The target is a polyketide cyclase from Paracoccaceae, and the chain considered here may be one domain of the full protein. Its site is a largely hydrophobic surface formed by a helical stretch, nearby loops and part of a strand.

Target sequence: MIEIEHRIRIECDLETVWRILADIPSWPGWTPTVSGASVLPGDGLKRFVLKQSMQRAATWTVTDWRQGNGFIWERVDGRLCYRAEHSLLCEEKNVISIARLWVTGAGVVTRLLMAPIFKTVVAVENRALKQRCETAGTLGGGVQERPSEDKNDV

Starting minibinder, 66 residues: MSARERKKKLRRKIVKEETKKVLEKSYDAYLEYKNGKISKREMFFKILSILMEAIMEIGRVFDPDD

The two are predicted to dock like this:
Amino acid sequence: MIEIEHRIRIECDLETVWRILADIPSWPGWTPTVSGASVLPGDGLKRFVLKQSMQRAATWTVTDWRQGNGFIWERVDGRLCYRAEHSLLCEEKNVISIARLWVTGAGVVTRLLMAPIFKTVVAVENRALKQRCETAGTLGGGVQERPSEDKNDV
Amino acid sequence: MSARERKKKLRRKIVKEETKKVLEKSYDAYLEYKNGKISKREMFFKILSILMEAIMEIGRVFDPDD
């Protein structure tokens, strides 16, 4: 089993981090490893179709939705089973974002070769969340819904 | 040639073939970047996908299904 964990400190309030993280259809706008994200309509569990990197689009099914604090979702790809967790912890005025990934169904050689790639992808995604949140926090103090870049322009 | 020797030969062949594919496709991605057709970031993720595809093919011969 491949098991990855990445932690990052985000200098932003929990509500803002959660709002950005939980808006999965908007992830392609700031997540470099996600080129497409859409909701699959239905009455059951939350489901999303994600286009990750240059791979085929895949369905992720939310199995645990922790409003304001994180979620767990799962994807099956042939014999590979992915489980990912996003958890947010409040630490004084900061948020600790914990990204976890478990992959089962891979043999020893596949695990050894894919683990560093998965570790890189998880870290890239978590850093992108930090950057997006800290930019929103900097620009969001009393301004319009959309951030402005006028601080660096005249 | 024994079954073990045939399996070893197949594995070496596949690793060699997949390594060659990775180098050729990655060089093609670099040329696209150099020629202004894609960004540096697009090149990085393209090469990452090339690696993932090769790893899956290599894993198929080292980690077979029953």

The binder meets the site with its second helix and the following loop, reaching from target P32 and T33, past I117, M114 and L113, to V109 and T110. All structures and binding effects described here, however plausible, are computed rather than measured. Each mutant of the binder is compared with the best design so far, called the parent sequence.

The first mutation, L48F, replaces a leucine that rests against target I117. It is predicted to be deleterious, and the mutant has no reliable placement on the target. A rigid aromatic ring may fit this spot less well than leucine, which is retained.

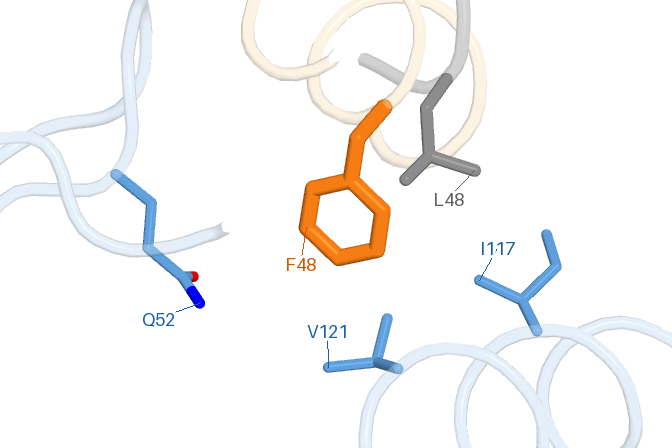
L48F is shown with target Q52, I117 and V121, with the old side chain in gray, the new one in orange and target residues in blue. Only one of the repeated predictions is pictured each time, with dashes for its possible hydrogen bonds; the text goes by what most predictions agree on, which may be fewer bonds.

Two helical turns along, I55F changes an isoleucine in contact with target L113 and M114. This is expected to enhance affinity greatly. The phenylalanine lies against target L113 and I117, while binder I58 gains contact with L113 and binder M56 shifts from target L80 to M114. The broader side chain probably covers this hydrophobic face better and helps seat its neighbors. I55F enters the parent sequence.

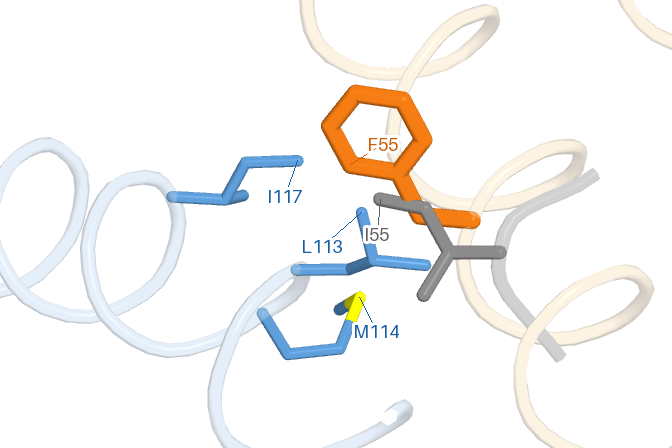
I55F is shown with target L113, M114 and I117.

K40Y alters a lysine that has no lasting contact with the target. The mutation is predicted to be neutral and is not kept. Although binder M56 regains target L80, the tyrosine finds no steady partner, which suggests that position 40 lies outside the working interface.

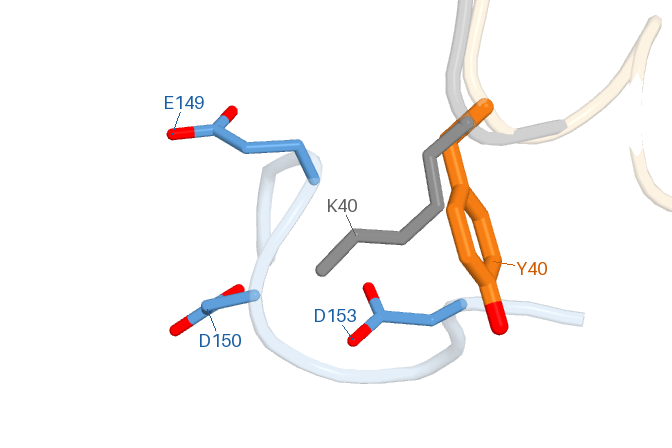
K40Y is shown with target E149, D150 and D153.

In F44L+F45A+S49W+G59L, the original F45 contacts target P32, T33 and V124, and S49 contacts target M54, while F44 and G59 only graze the surface. The mutant ranks far lower and cannot be placed with confidence. Losing the ring at 45 or adding bulk at 49 or 59 could be responsible, but the effects cannot be separated.

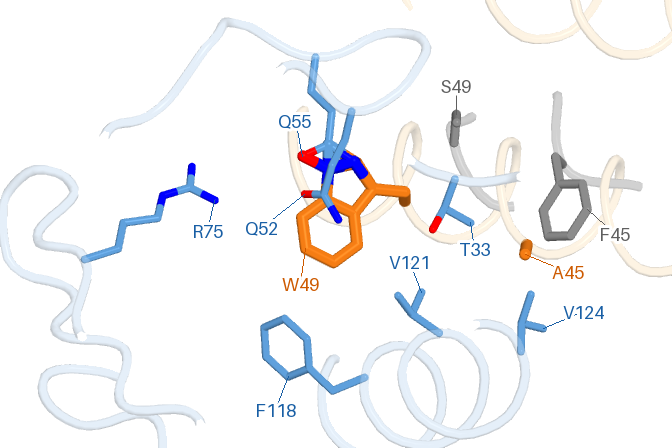
S49W and F45A are shown with target residues including T33, Q55, F118 and V124.

L51W enlarges a leucine that just brushes target I117. The change is computed to be unfavorable. Tryptophan makes no persistent contact, so its extra surface apparently goes unused, and binder M56 again picks up target L80. These contacts do not explain the loss.

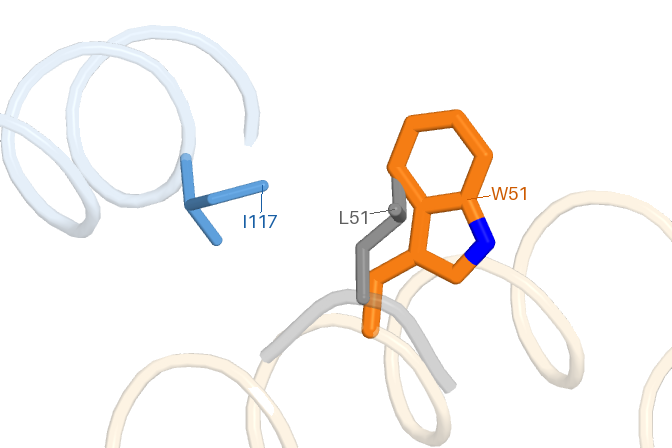
L51W is shown with target I117.

R41D+F44I+I58F+G59A replaces R41, which lies against target P32, and I58, which meets target L113, along with the marginal F44 and G59. It is expected to reduce affinity sharply, and no dependable binding mode emerges. Charge reversal at 41 and crowding at 58 and 59 are possible causes, neither of them tested alone.

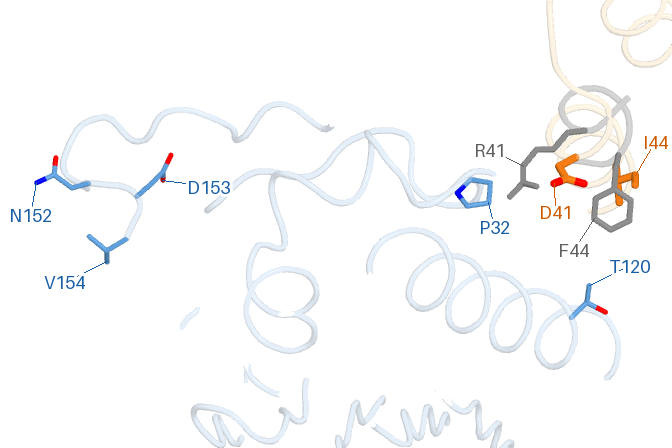
R41D and F44I are shown with target residues including P32, T120 and V154.

L48T returns to the leucine against target I117, this time with a smaller, polar residue. The mutation is predicted to be strongly deleterious and leaves the binder's position uncertain. Threonine offers less nonpolar surface and is less suited to a helix. Together with L48F, this suggests that the position needs both the hydrophobicity and the shape of leucine.

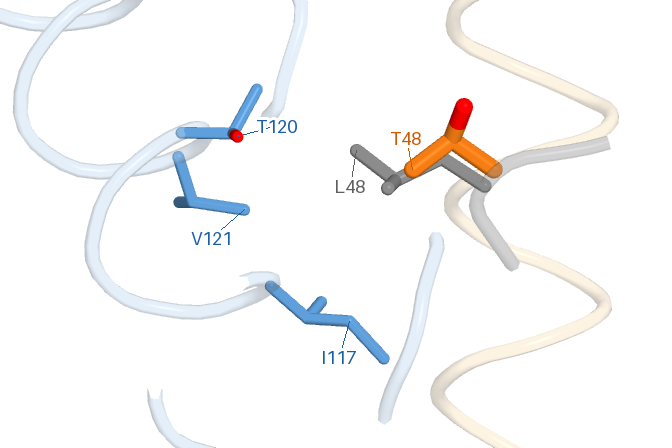
L48T is shown with target I117, T120 and V121.

M52A trims a methionine that touches target M114 and I117. This mutant ranks higher. The alanine contacts target M54 and I117, binder S49 gains a hydrogen bond to the backbone of target S53, and binder M56 reaches target L80. A small, helix-favoring residue may let the two surfaces settle together more easily. The parent sequence now carries M52A+I55F.

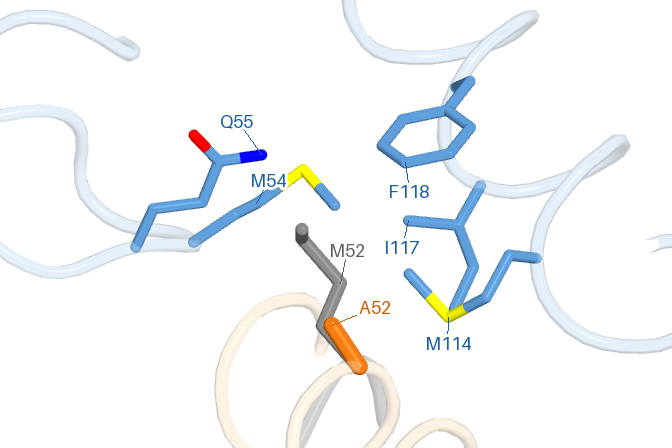
M52A is shown with target residues including M54, M114 and I117.

F44S+F45W+L51A+F62L changes two peripheral residues, F44 and L51, as well as F45 against target P32, T33 and V124 and F62 against target V109. The combination is expected to hurt. L62 still meets V109 and W45 keeps P32 and T33, but V124 is lost, as are the contact of binder R41 with P32 and the hydrogen bond from binder S49. The loss may reflect a looser fit against the target's loops, though no single mutation can be blamed.

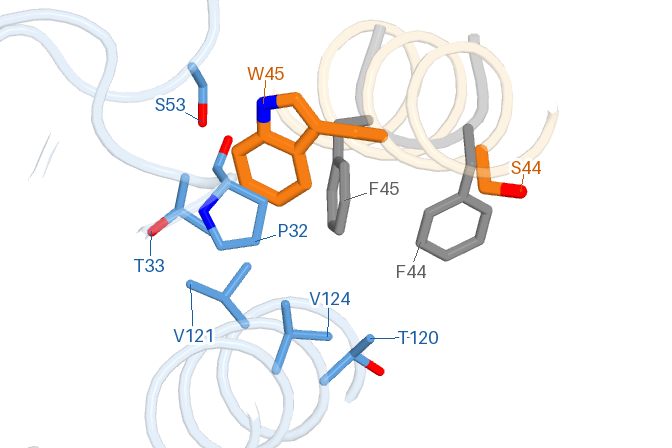
F45W and F44S are shown with target residues including P32, T33, T120 and V124.

R41L+F45I+F62V+D63L alters both ends of the interface. At one, R41 and F45 share target P32. At the other, F62 touches target V109, and the loop residue D63 hydrogen-bonds to the target backbone from G107 to T110 and to the T110 side chain. The mutant is computed to be highly unfavorable, with no well-defined complex. Aspartate is well suited to capping the exposed backbone amides at the start of a helix, and leucine cannot do this, which may account for part of the result.

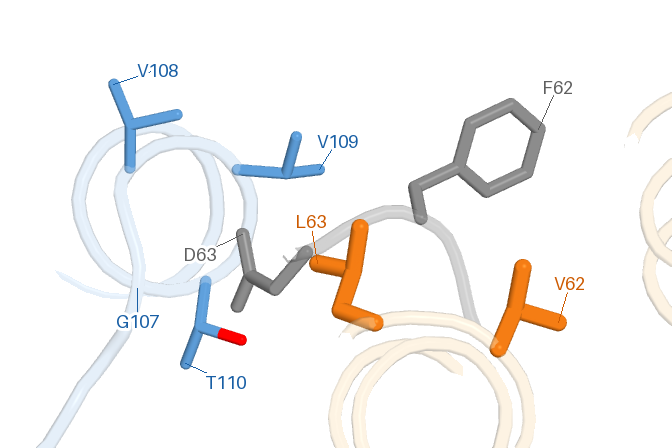
D63L and F62V are overlaid on the parent sequence's pose, with target G107, V108, V109 and T110.

G59H adds a side chain where glycine lightly touches target V109, T110 and L113. A large reduction in affinity is expected, and the binder no longer has a convincing placement. The helices probably pass too closely here to admit histidine, so a position with little contact can still be tightly constrained.

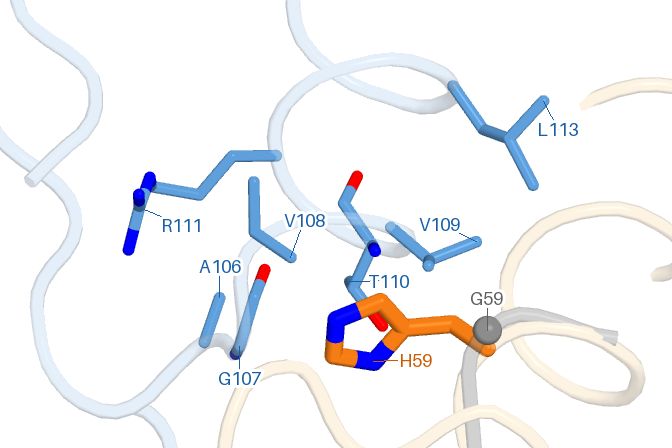
G59H is overlaid on the parent sequence's pose, with target residues including V109, T110 and L113.

F45H+A52S+F55M+G59K changes the same glycine together with F45 (against target P32, T33 and V124), A52 (against target M54 and I117) and F55 (against target L113 and I117). The mutant ranks much lower, and its contacts cannot be assigned reliably. Lysine at 59 may crowd the target helix, while the other changes add polarity or remove aromatic surface at a nonpolar site.

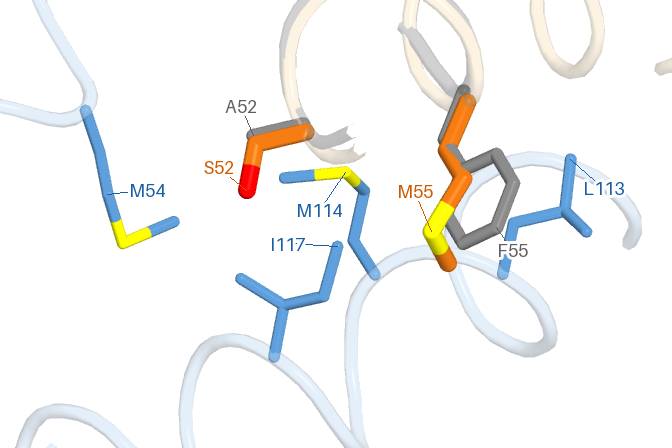
F55M and A52S are overlaid on the parent sequence's pose, with target M54, L113, M114 and I117.

F45M+S49G+A52H+F55T revisits the packing residues at 45, 52 and 55 and removes the serine bonded to the backbone of target S53. It is expected to hurt considerably. M45 keeps the partners of F45, but G49 only skims target M54, H52 meets target F118, and T55 touches target L113 and M114. Binder D65 gains a salt bridge with target R79, while D63 loses its bond to target G107. Binder positions 48, 52 and 55 all lose target I117, a likely reason for the decline.

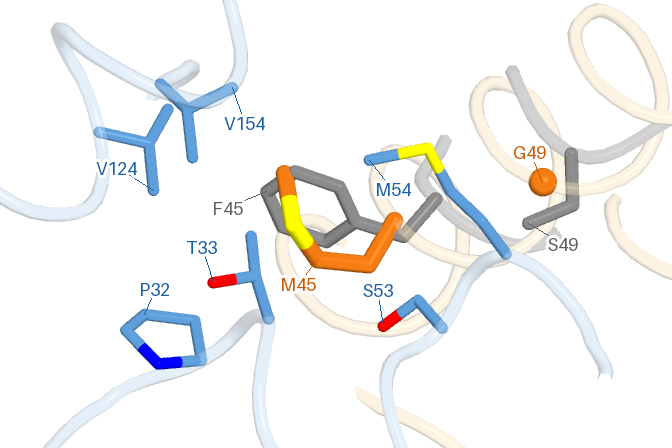
F45M and S49G are shown with target residues including P32, T33, S53 and M54.

R11E+E24A+R41M+F45M changes two first-helix residues with no stable target contact, along with R41 on target P32 and F45 on target P32, T33 and V124. The set is predicted to be beneficial. M41 retains P32, and M45 retains P32 and T33. Binder K46, L48 and A52 gain contacts with target M54, T120 and M114, respectively, although the backbone hydrogen bonds to target S53 and G107 disappear. Flexible methionines may allow better packing along the helix, but the first-helix changes could also contribute. All four mutations join the parent sequence.

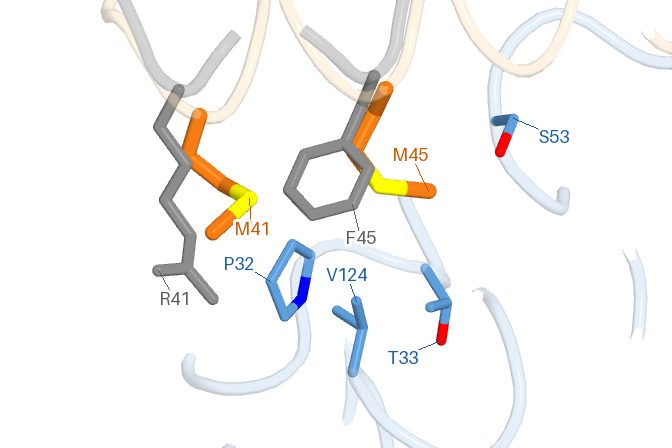
F45M and R41M are shown with target P32, T33, S53 and V124.

L48D+L51I+F55Q+F62L replaces L48 on target I117 and T120, F55 on target L113, M114 and I117, F62 on target V109, and the peripheral L51. This is computed to be very unfavorable, and no trustworthy arrangement of the two proteins results. Burying a charge at 48 and an amide at 55 against nonpolar side chains is probably costly, consistent with the result for L48T.

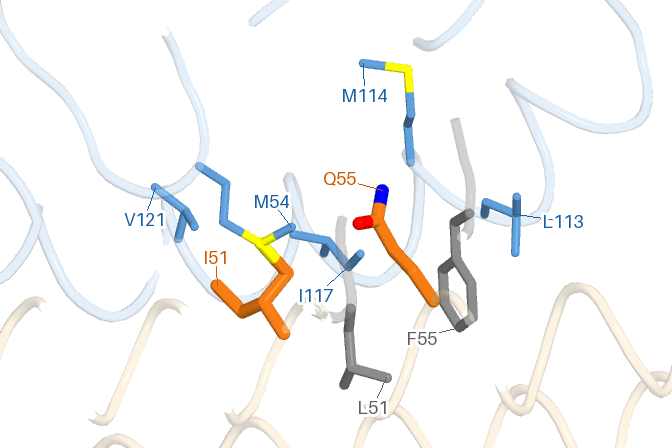
F55Q and L51I are shown with target residues including L113, M114 and I117.

L51W+A52S+F55L+D63Y affects the slight contact of L51 with target I117, that of A52 with target M114, the packing of F55 on the target helix, and the hydrogen bonds of D63 to target V108 through T110. Affinity is expected to fall steeply, and the bound geometry is unresolved. L51W was already computed to be unfavorable alone, and losing the aspartate cap and the ring at 55 plausibly adds to the cost.

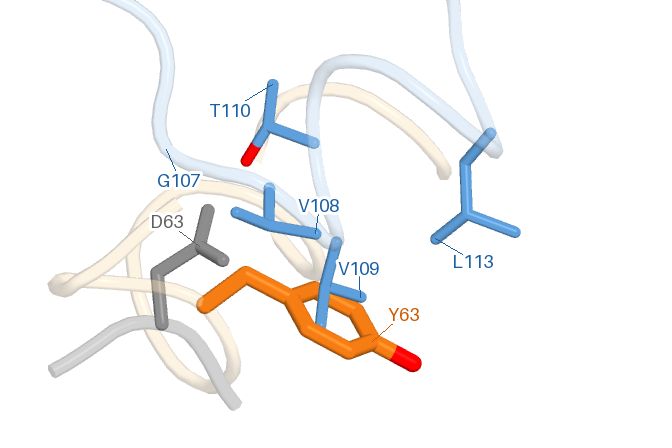
D63Y is overlaid on the parent sequence's pose, with target residues including V108, V109 and T110.

S49G removes a serine that now hydrogen-bonds to target S53. The effect is predicted to be neutral, and the parent sequence stays as it is. Glycine makes no sustained contact, suggesting that this hydrogen bond contributes little.

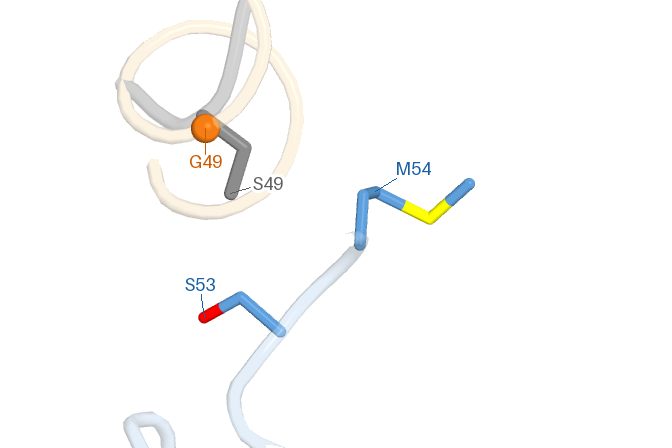
S49G is shown with target S53 and M54.

The best design overall is R11E+E24A+R41M+F45M+M52A+I55F. It ranks far higher than the starting design, and its interface is predicted with confidence.

Final sequence: MSARERKKKLERKIVKEETKKVLAKSYDAYLEYKNGKISKMEMFMKILSILAEAFMEIGRVFDPDD

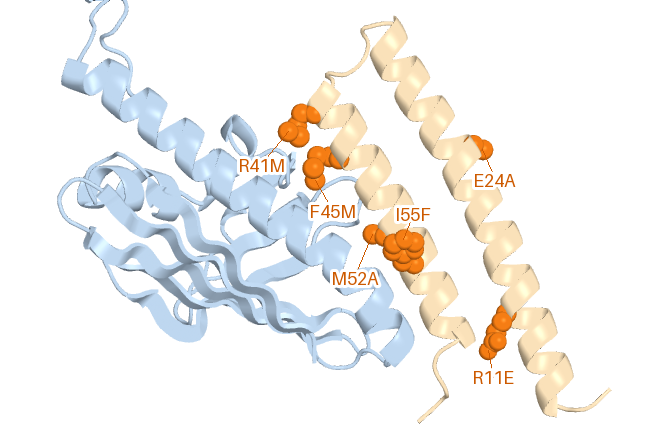
The final complex is shown with the target in pale blue, the binder in pale orange and the side chains that differ from the start as orange spheres.

For this target, the predictions favor a closely fitted hydrophobic helix over target L113, M114, I117 and T120. Single mutations give the clearest guidance for the binder: leucine at 48, a small alanine at 52, an aromatic phenylalanine at 55 and glycine at 59. Around this core, binder F44, M56, I58 and F62 extend the nonpolar surface. Methionines at 41 and 45 cover the target's P32–T33 loop, and aspartate at 63 caps the target helix at V108 through T110, though these positions were changed only in combinations. Binder positions 40 and 49 appear tolerant of the single changes tried. The predictions disfavor a polar or aromatic residue at 48, tryptophan at 51 and bulk at 59, as well as combinations that remove the aspartate cap or draw the binder away from target I117.